This site asks an antibody to cover a helical patch of nonpolar side chains while accommodating the lysines and acidic residues around it. Burying the patch sheds water, but any charge buried with it needs a partner. The target is a Sporomusaceae protein containing a ribosomal protein eL8/eL30/eS12/Gadd45 domain, and the sequence may cover only one domain.

Target sequence: MKQQKVVSALGLAQKAGKIISGEFAVEKAIRSRRVKLLLVAKDSSENTKKAYRNMAEFYKIPLYEILSREVLGSCIGKHNRAALAIVDEGFKQVIDSALSDC

Starting antibody Fv: VH: EVQLVESGGGVVQPGGSLRLSCVASGFTSRRDLMNWVRQAPGKGLEWVAFVLNFADSKYYAESVRGRFTISRDDSKNTVFLQMDSLRPEDTAIYYCAKGSILGDEALFNAGFHHWGQGTLVTVSS VL: QSALTQPASVSGSPGQSITISCTGTTSDIGRYYLVSWYQQHPGKAPKAIIFDDSKRPSGISNRFSGSKFGNTASLTISGLQAEDEADYYCAADDIKSAALFGGGTKVTVL

Modelled complex:
């Protein structure tokens, strides 16, 4: 249920144009301070996780390590994705709510 | 309670235009997901479009993209569907349907908790 | 993308239980997406009866229950009553639309 609510929220956010994915695009969005929430797949490499943790700490972005690369990619209609960036405060709140509903 | 009232349906020729309205009462959430869902005579339900208030975002079914425009006037609690270049296959009852992205009724997919009565659109020569 | 398959019709006698299936054409429905169910009486708008796979909106009888296993969602109506005679639609999220509806199931009370 928790995973399914998060996946549903991510699919809706993607349809609304509020998800950024892909290493270069996510980094660019972080540097431009557009990212409200960062999701990093649990099965991403330790180097990848460390890189996103460092960027999130520097830019003061909330970060969750959750789900898998397969799930993150699938919920937005793409192949494996190590991370998704949420660029909308409303969708951040929706995702936070879905994560706390265990 | 939440009430949704559609209007603007009618008979038009192929290539014509119509503008549907959906007036909402009994709610004021900025996080409502407002949708149009249609049902051709004797057929099932087909999602058409949604608009999000807080995200300023609109999304359309492939079958209507480029021809239909959804919009929202929050000051009047009204959602519109501008339908251009109408085709016979657009003939249907058009329902306004409301879902919520947040709160106790977390109906993200197909989350159509409240429905209007529908307005009939007929496209024929 | 996936279509949701429902039986065209299901019938039962008053007091019996019936089950309506809703099956996706891929495994996506079972892993990632929540299912909702809608009841539609003739000439009326649809009404939500199940959301989040198994939850009932306020005012919906507990005779209606939803479940999901694998790629199949099920709506069960127990204690079948005459007013349950209607069309029933399942729906789930879809990559290309906000909702993918099943083809609908006509329930007949004998």
């Amino acid at each position: 249920m928790k995973q399914q609510k998060v996946v549903s929220a991510l699919g809706l956010a993607q349809k609304a144009g509020k998800i950024i994915s892909g290493e270069f695009a996510v980094e660019k969005a972080i540097r431009s301070r557009r990212v409200k929430l960062l999701l990093v797949a649990k099965d991403s490499s330790e180097n990848t996780k460390k890189a996103y943790r460092n960027m999130a700490e520097f830019y003061k972005i909330p970060l969750y390590e959750i789900l898998s690369r397969e799930v993150l990619g699938s919920c937005i209609g793409k192949h494996n994705r190590a991370a998704l960036a949420i660029v909308d405060e409303g969708f951040k709140q929706v995702i936070d709510s879905a994560l706390s509903d265990c | 309670e939440v009430q949704l009232v559609e209007s603007g349906g009618g008979v038009v020729q192929p290539g014509g235009s119509l503008r549907l309205s959906c007036v909402a009462s009994g709610f004021t959430s900025r996080r409502d997901l407002m949708n149009w869902v249609r049902q051709a005579p004797g057929k099932g339900l087909e999602w058409v479009a949604f608009v999000l208030n807080f995200a300023d975002s609109k999304y359309y079914a492939e079958s209507v993209r480029g021809r239909f425009t959804i919009s929202r006037d929050d000051s009047k609690n009204t959602v519109f569907l501008q339908m251009d270049s109408l085709r016979p296959e657009d003939t249907a009852i058009y329902y306004c349907a409301k879902g919520s992205i947040l709160g106790d009724e977390a109906l993200f997919n197909a989350g159509f908790h409240h429905w209007g009565q529908g307005t009939l659109v007929t496209v024929s020569s | 993308q996936s279509a949701l398959t429902q039986p065209a019709s299901v019938s039962g006698s008053p007091g019996q239980s019936i089950t309506i299936s809703c099956t996706g054409t891929t495994s996506d429905i079972g892993r990632y997406y929540l299912v909702s169910w809608y009841q539609q009486h003739p000439g009326k708008a649809p009404k939500a009866i199940i959301f989040d796979d198994s939850k009932r909106p306020s005012g919906i009888s507990n005779r209606f229950s939803g479940s999901k296993f694998g790629n199949t969602a099920s709506l069960t109506i127990s204690g079948l009553q005459a007013e349950d005679e209607a069309d029933y639609y399942c729906a789930a999220d879809d990559i290309k639309s906000a909702a993918l509806f099943g083809g609908g199931t006509k329930v007949t009370v004998l």

Every structure and binding effect described here is computed, and none is measured. H: and L: mark the antibody's heavy and light chains, and residues without a prefix belong to the target. Numbering is sequential along each chain. Each variant is built on and compared with the reference, the best design so far.

## Variant 1: L:Asp52

The edit is L:aspartate 52 to leucine, in CDR-L2, where the aspartate forms a salt bridge with Lys5. With this edit, the binder is predicted to bind less strongly. No reliable pose emerges. Leucine is similar in shape but cannot pair with a charge, which may explain the loss.

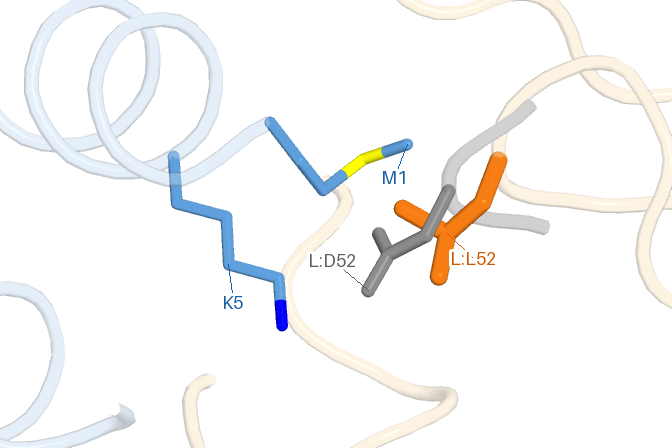
L:aspartate 52 to leucine near Met1 and Lys5, with the old side chain gray, the new one orange and target residues blue. In every panel, a dashed line is a polar contact in that particular model; the text follows the consensus of the predictions, so the two can differ.

## Variant 2: L:Ser97

L:serine 97 to leucine changes a CDR-L3 residue whose backbone hydrogen-bonds to Lys15. The prediction flags an affinity loss, and the binding geometry becomes uncertain. Leucine retains the same backbone groups, so any harm is probably indirect, perhaps through crowding of the loop.

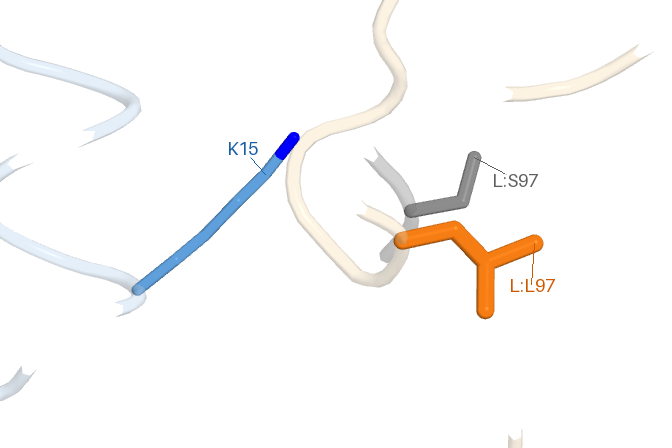
L:serine 97 to leucine beside Lys15.

## Variant 3: H:Ala106

H:alanine 106 to glutamate alters a CDR-H3 residue that only grazes Lys5. For this variant, predicted binding strength shrinks sharply. The model cannot place the complex with confidence. A nearby lysine does not guarantee a salt bridge, and the larger, charged side chain may be costly to fit and strip of water.

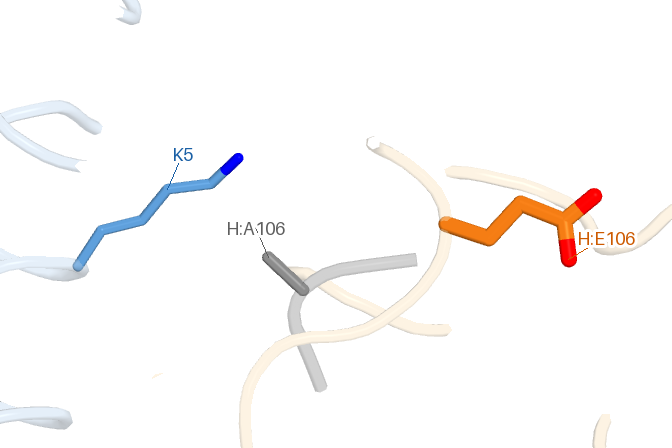
H:alanine 106 to glutamate near Lys5, laid onto the reference pose.

## Variant 4: H:Ser57

In CDR-H2, the serine rests against Ala16 and hydrogen-bonds to its backbone. Binding is evaluated for H:serine 57 to arginine, which hurts it badly in the prediction. No dependable pose remains. Arginine is probably too long for this close approach, and it brings positive charge toward Lys18.

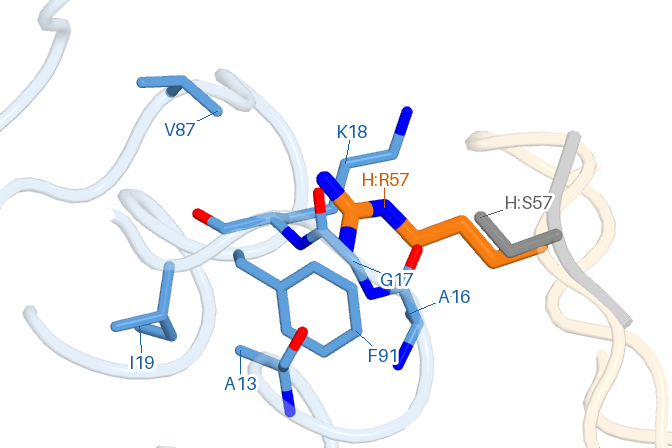
H:serine 57 to arginine near Ala16, Gly17, Lys18 and Phe91, laid onto the reference pose.

## Variant 5: H:Leu33, H:Phe50, L:Asp93

The edits are H:leucine 33 to phenylalanine, H:phenylalanine 50 to methionine and L:aspartate 93 to leucine. H:Leu33 has no consistent contact, H:Phe50 packs against Leu12, and L:Asp93 forms a salt bridge with Lys15. Edited this way, the binder is expected to bind far less strongly, and its pose is unresolved. Losing both an aromatic contact and a charge pair is a plausible cause, but the edits cannot be separated.

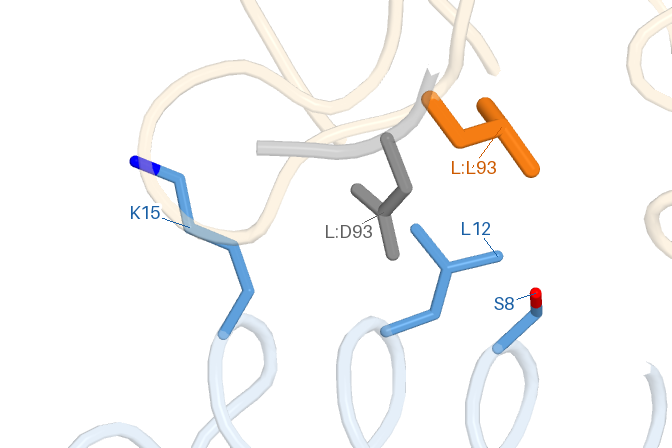
L:aspartate 93 to leucine near Ser8, Leu12 and Lys15.

## Variant 6: L:Asp52

L:aspartate 52 to tyrosine replaces the salt-bridge partner of Lys5 with an aromatic ring. The flag is a predicted affinity loss, with no trustworthy pose. Tyrosine can hydrogen-bond, but like leucine it is neutral, which suggests that this reference benefits from a small acid here.

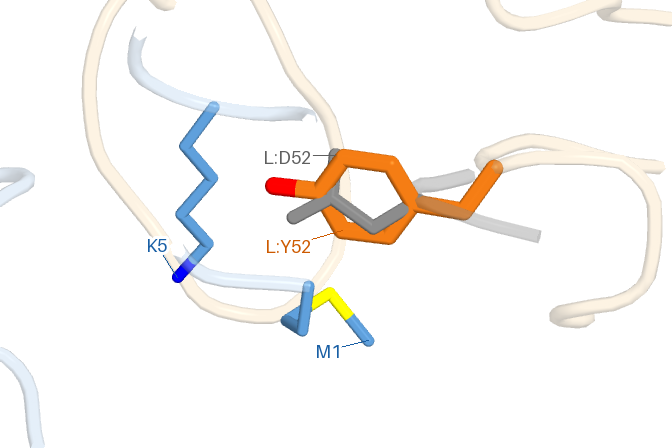
L:aspartate 52 to tyrosine near Met1 and Lys5.

## Variant 7: H:Leu33, H:Asn109, L:Tyr33

This variant combines H:leucine 33 to lysine, H:asparagine 109 to phenylalanine and L:tyrosine 33 to leucine. H:Leu33 has no regular partner, H:Asn109 brushes Ser8, and L:Tyr33 lightly touches Gln4, Val7 and Cys75. Computed binding strength falls steeply, and the docking is uncertain. These faint contacts do not explain the loss, though the edits could disturb the loops themselves.

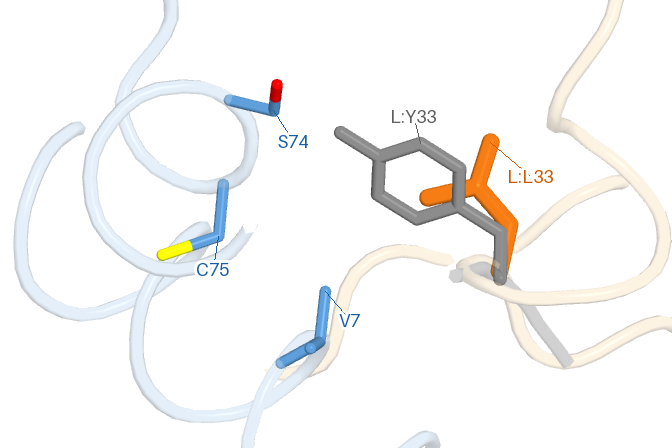
L:tyrosine 33 to leucine near Val7, Ser74 and Cys75, laid onto the reference pose.

## Variant 8: H:Ile101

H:isoleucine 101 to alanine shortens a CDR-H3 side chain that lies against Leu12 and Val94. On evaluation, the edit hurts predicted binding. The model settles on no firm pose. A methyl group probably leaves a gap between the two nonpolar residues.

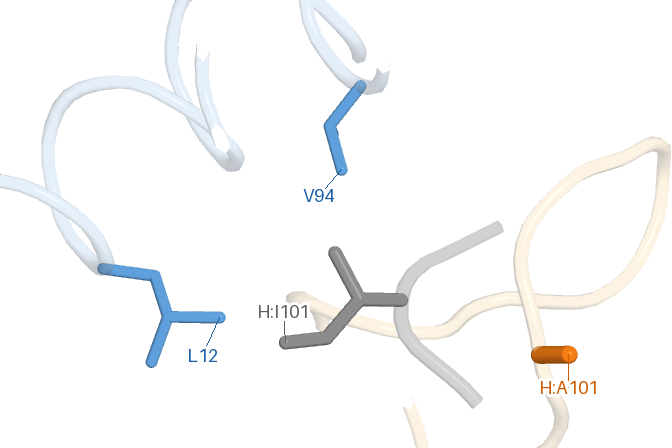
H:isoleucine 101 to alanine near Leu12 and Val94, laid onto the reference pose.

## Variant 9: L:Asp94

L:aspartate 94 to asparagine neutralizes a CDR-L3 residue whose backbone hydrogen-bonds to Lys15. With this edit, the binder is expected to bind about as strongly, and the reference stays. The backbone bond survives, suggesting that the charge is dispensable. Elsewhere, H:Leu102 reaches the target's Ser97 and the L:Arg31 backbone bonds to Gln4, while H:Ser57 loses hold of Ala16.

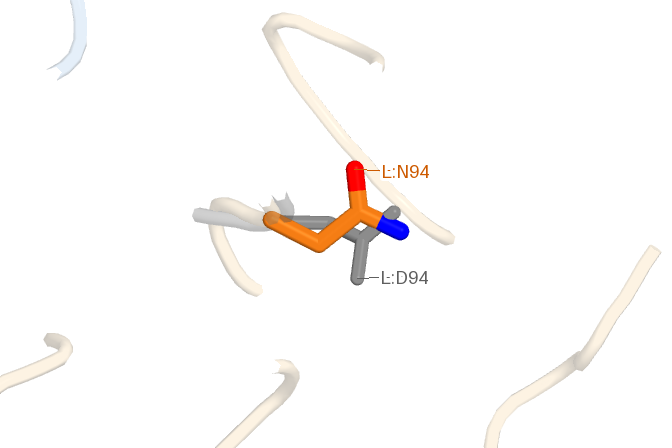
L:aspartate 94 to asparagine, with no target residue close enough to draw.

## Variant 10: L:Tyr32

L:tyrosine 32 to histidine changes a CDR-L1 ring that sits against Val7 and Val71. The calculation flags an affinity loss and gives no secure pose. A smaller, more polar ring may suit the valines poorly, although this does not show that a ring is required.

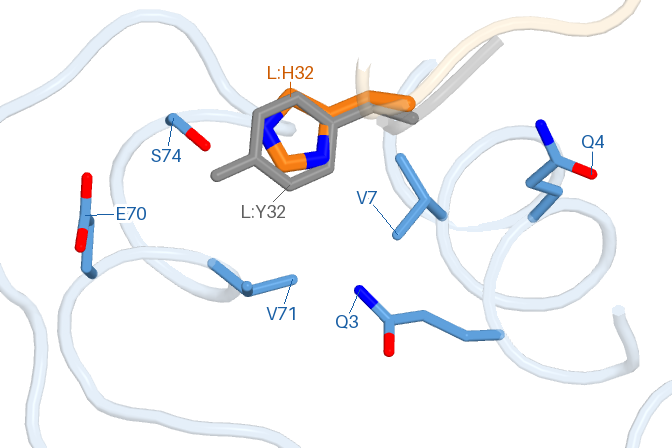
L:tyrosine 32 to histidine near Gln4, Val7, Glu70 and Val71.

## Variant 11: H:Leu102, H:Phe108, L:Arg31

The edits are H:leucine 102 to histidine, H:phenylalanine 108 to leucine and L:arginine 31 to lysine. H:Leu102 packs against Val94, H:Phe108 skims Ser8, and L:Arg31 grazes Gln4 and Glu70. For this variant, modelled binding strength shrinks, and the pose is in doubt. A polar ring beside Val94 may contribute, but no edit is tested alone.

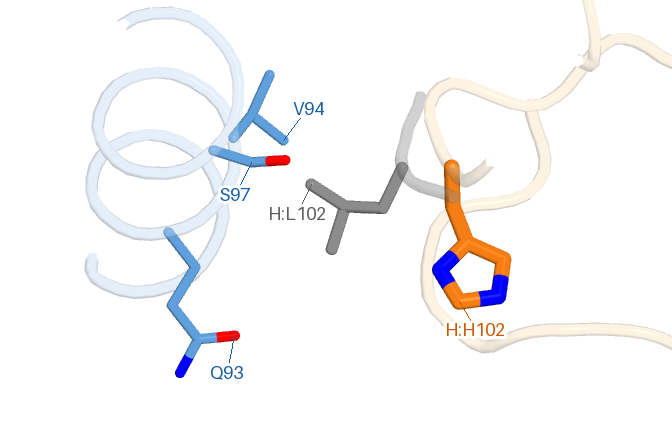
H:leucine 102 to histidine near the target's Gln93, Val94 and Ser97, laid onto the reference pose.

## Variant 12: H:Leu33, H:Leu102, H:Phe108

Here H:leucine 33 to valine joins H:leucine 102 to tryptophan and H:phenylalanine 108 to tyrosine. Of the old residues, only H:Leu102 has a firm contact, with Val94, while H:Phe108 just reaches Ser8. Together the edits hurt predicted binding severely, leaving no convincing pose. Larger rings may crowd CDR-H3, or the shorter valine may weaken loop support.

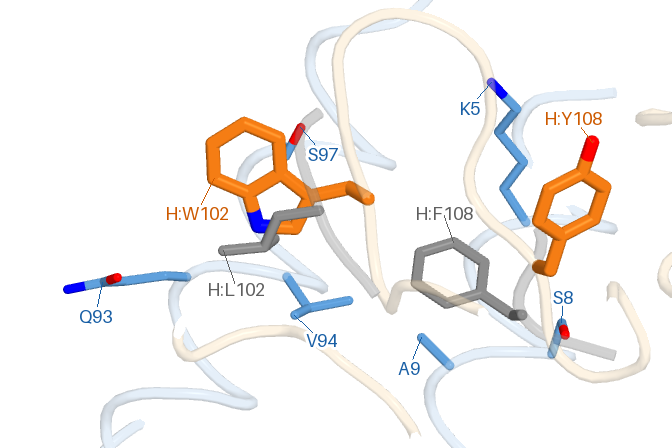
H:leucine 102 to tryptophan and H:phenylalanine 108 to tyrosine near Lys5, Ser8, Gln93 and Val94, laid onto the reference pose.

## Variant 13: H:Phe54

H:phenylalanine 54 to tryptophan enlarges a CDR-H2 ring that lies on Gly90 and Phe91. Edited this way, the binder is predicted to bind much more strongly, and it becomes the reference.

H:Trp54 keeps both contacts and adds a hydrogen bond to Asp88. The indole probably suits this spot because it offers both a broad nonpolar face and an NH donor. New packing joins H:Arg31 to Gly90, H:Leu33 to Leu12 and H:Phe50 to Ala16. H:Ile101 leaves Leu12, and L:Ser97 loses its bond to Lys15.

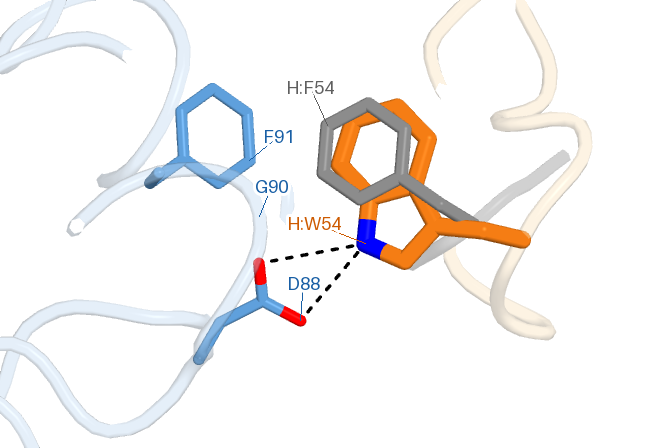
H:phenylalanine 54 to tryptophan near Asp88, Gly90 and Phe91.

## Variant 14: H:Arg31

H:arginine 31 to tyrosine changes a CDR-H1 residue that rests on Gly90 and hydrogen-bonds to Gln93. The prediction flags an affinity gain, so the edit joins H:Trp54 in the reference.

H:Tyr31 stays on Gly90 without the Gln93 bond. Glycine leaves the helix backbone exposed, which may favor a flat ring. H:Phe108 gains packing against Ala98 and a backbone-to-backbone hydrogen bond with Ala9. The salt bridge from L:Asp52 to Lys5 disappears, so it seems inessential in this pose.

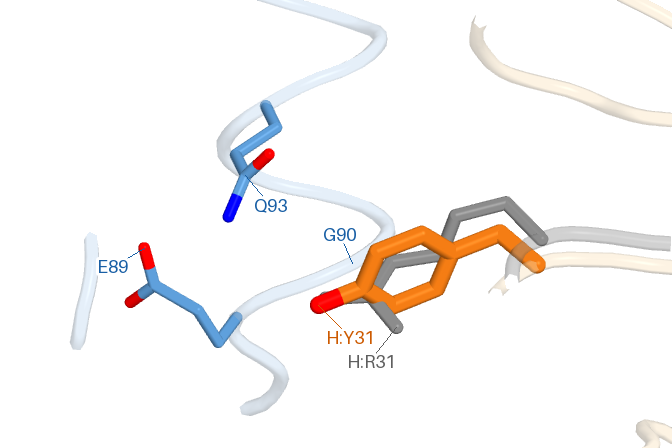
H:arginine 31 to tyrosine near Glu89, Gly90 and Gln93.

## Variant 15: L:Arg31

L:arginine 31 to valine replaces a CDR-L1 residue now in only glancing contact with Gln4. For this variant, predicted binding strength persists, and the reference is kept. Valine makes no lasting contact, and the arginine probably contributes little in this arrangement.

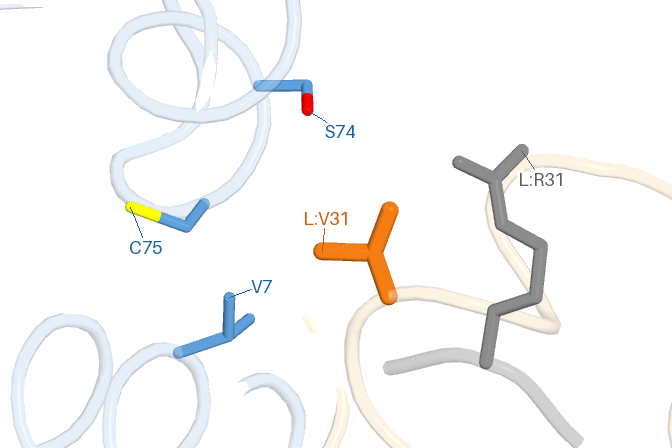
L:arginine 31 to valine near Val7, Ser74 and Cys75, with the old binder laid onto the new pose.

## Variant 16: H:Tyr59

The CDR-H2 tyrosine lies against Lys15. Binding is evaluated for H:tyrosine 59 to glutamate, which greatly hurts it in the model.

Despite its opposite charge, H:Glu59 finds no steady contact. The ring probably supports the lysine's hydrocarbon stem in a way glutamate cannot. H:Leu33 loses Leu12, H:Phe50 loses Ala16, and H:Ser57 loses its hydrogen bond to Ala16. Contacts gained between H:Tyr31 and Gln93, H:Ile101 and Leu12, and L:Asp52 and Lys5 do not compensate.

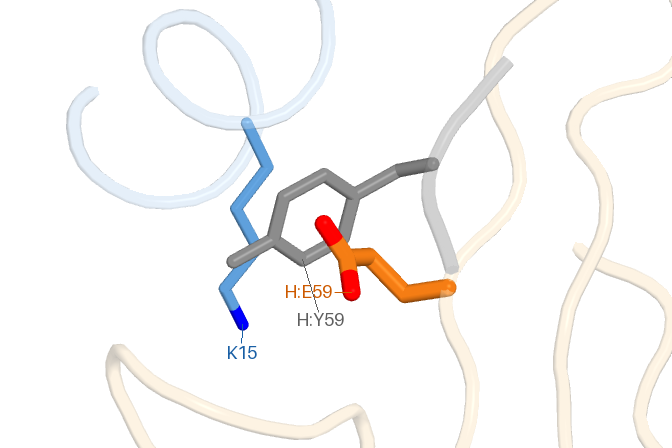
H:tyrosine 59 to glutamate beside Lys15.

## Variant 17: H:Leu52

H:leucine 52 to glutamine alters a CDR-H2 residue packed against Phe91. With this edit, the binder is expected to bind far less strongly. No credible pose results. The amide likely gives up water without finding hydrogen-bond partners on this nonpolar surface.

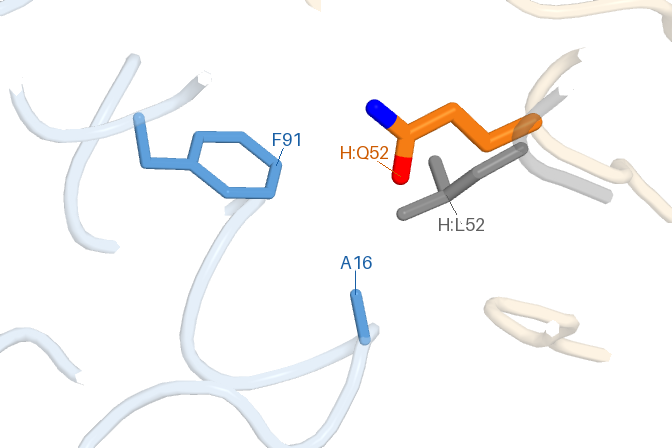
H:leucine 52 to glutamine near Ala16 and Phe91.

## Variant 18: H:Leu107, L:Tyr32, L:Tyr33

The edits are H:leucine 107 to serine, L:tyrosine 32 to glycine and L:tyrosine 33 to lysine. H:Leu107 grazes Val94, and L:Tyr33 brushes Gln4 and Ser8. L:Tyr32 packs against Val7 and Val71, and its backbone hydrogen-bonds to Ser8. The flag is a predicted affinity gain, and all three edits enter the reference.

H:Ser107 has no stable contact, and L:Gly32 only skims Gln4, Val7 and Ser8. L:Lys33 takes over the packing against Val7, though its charge sits near Lys15. L:Arg31 now bonds to the Ser74 backbone, the L:Leu34 backbone bonds to Ser8, and L:Asp93 regains its salt bridge with Lys15. L:Lys55 no longer lies near the like charge of Lys5, while H:Trp54 leaves Gly90 and H:Phe108 loses its Ala9 bond. Glycine may let CDR-L1 reseat in a way histidine does not, but no single edit can be credited.

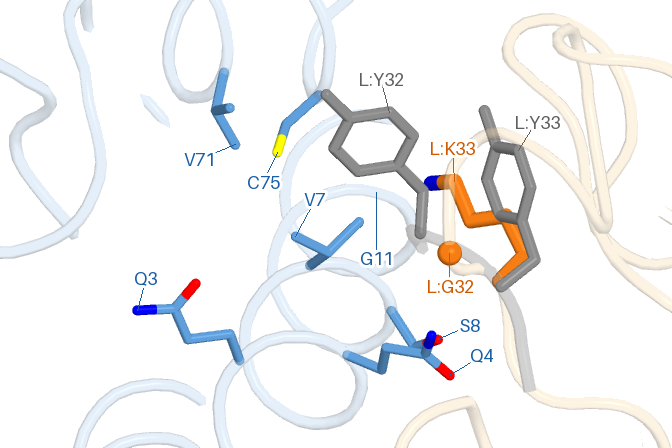
L:tyrosine 32 to glycine and L:tyrosine 33 to lysine near Gln4, Val7, Ser8 and Val71.

## What the target favors

The best design overall is variant 18, carrying H:Tyr31, H:Trp54, H:Ser107, L:Gly32 and L:Lys33. It is predicted to bind far more strongly than the start, with a confidently modelled interface.

Final sequence: VH: EVQLVESGGGVVQPGGSLRLSCVASGFTSRYDLMNWVRQAPGKGLEWVAFVLNWADSKYYAESVRGRFTISRDDSKNTVFLQMDSLRPEDTAIYYCAKGSILGDEASFNAGFHHWGQGTLVTVSS VL: QSALTQPASVSGSPGQSITISCTGTTSDIGRGKLVSWYQQHPGKAPKAIIFDDSKRPSGISNRFSGSKFGNTASLTISGLQAEDEADYYCAADDIKSAALFGGGTKVTVL

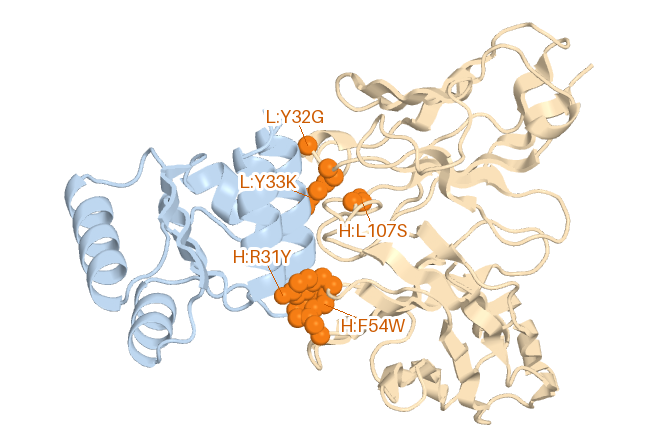
The final complex, with the target pale blue, the binder pale orange and side chains that differ from the start as orange spheres.

The predictions favor a nonpolar heavy-chain core with carefully placed polar groups. The clearest gains come from aromatics: H:Trp54 covers Phe91 while bonding to Asp88, and H:Tyr31 lies on Gly90. They also favor a leucine at H:52, finally against Ala16, a small polar H:Ser57 at the Ala16 backbone, an aromatic H:Tyr59 along Lys15, and a branched H:Ile101 against Val94. H:Leu33 and H:Phe50 cover Leu12, and H:Leu102 and H:Phe108 cover Val94, though these are only tested in combination.

On the light chain, the modelled interface uses the acid of L:Asp93 and the backbone at L:94 to hold Lys15, while CDR-L1 meets Val7 and Ser8. The predictions argue against putting polar groups into the core, shrinking H:Ile101, enlarging H:Ser57 or L:Ser97, and neutralizing L:Asp52 while it pairs with Lys5. They also disfavor adding glutamate merely because a lysine is near, as at H:59 and H:106.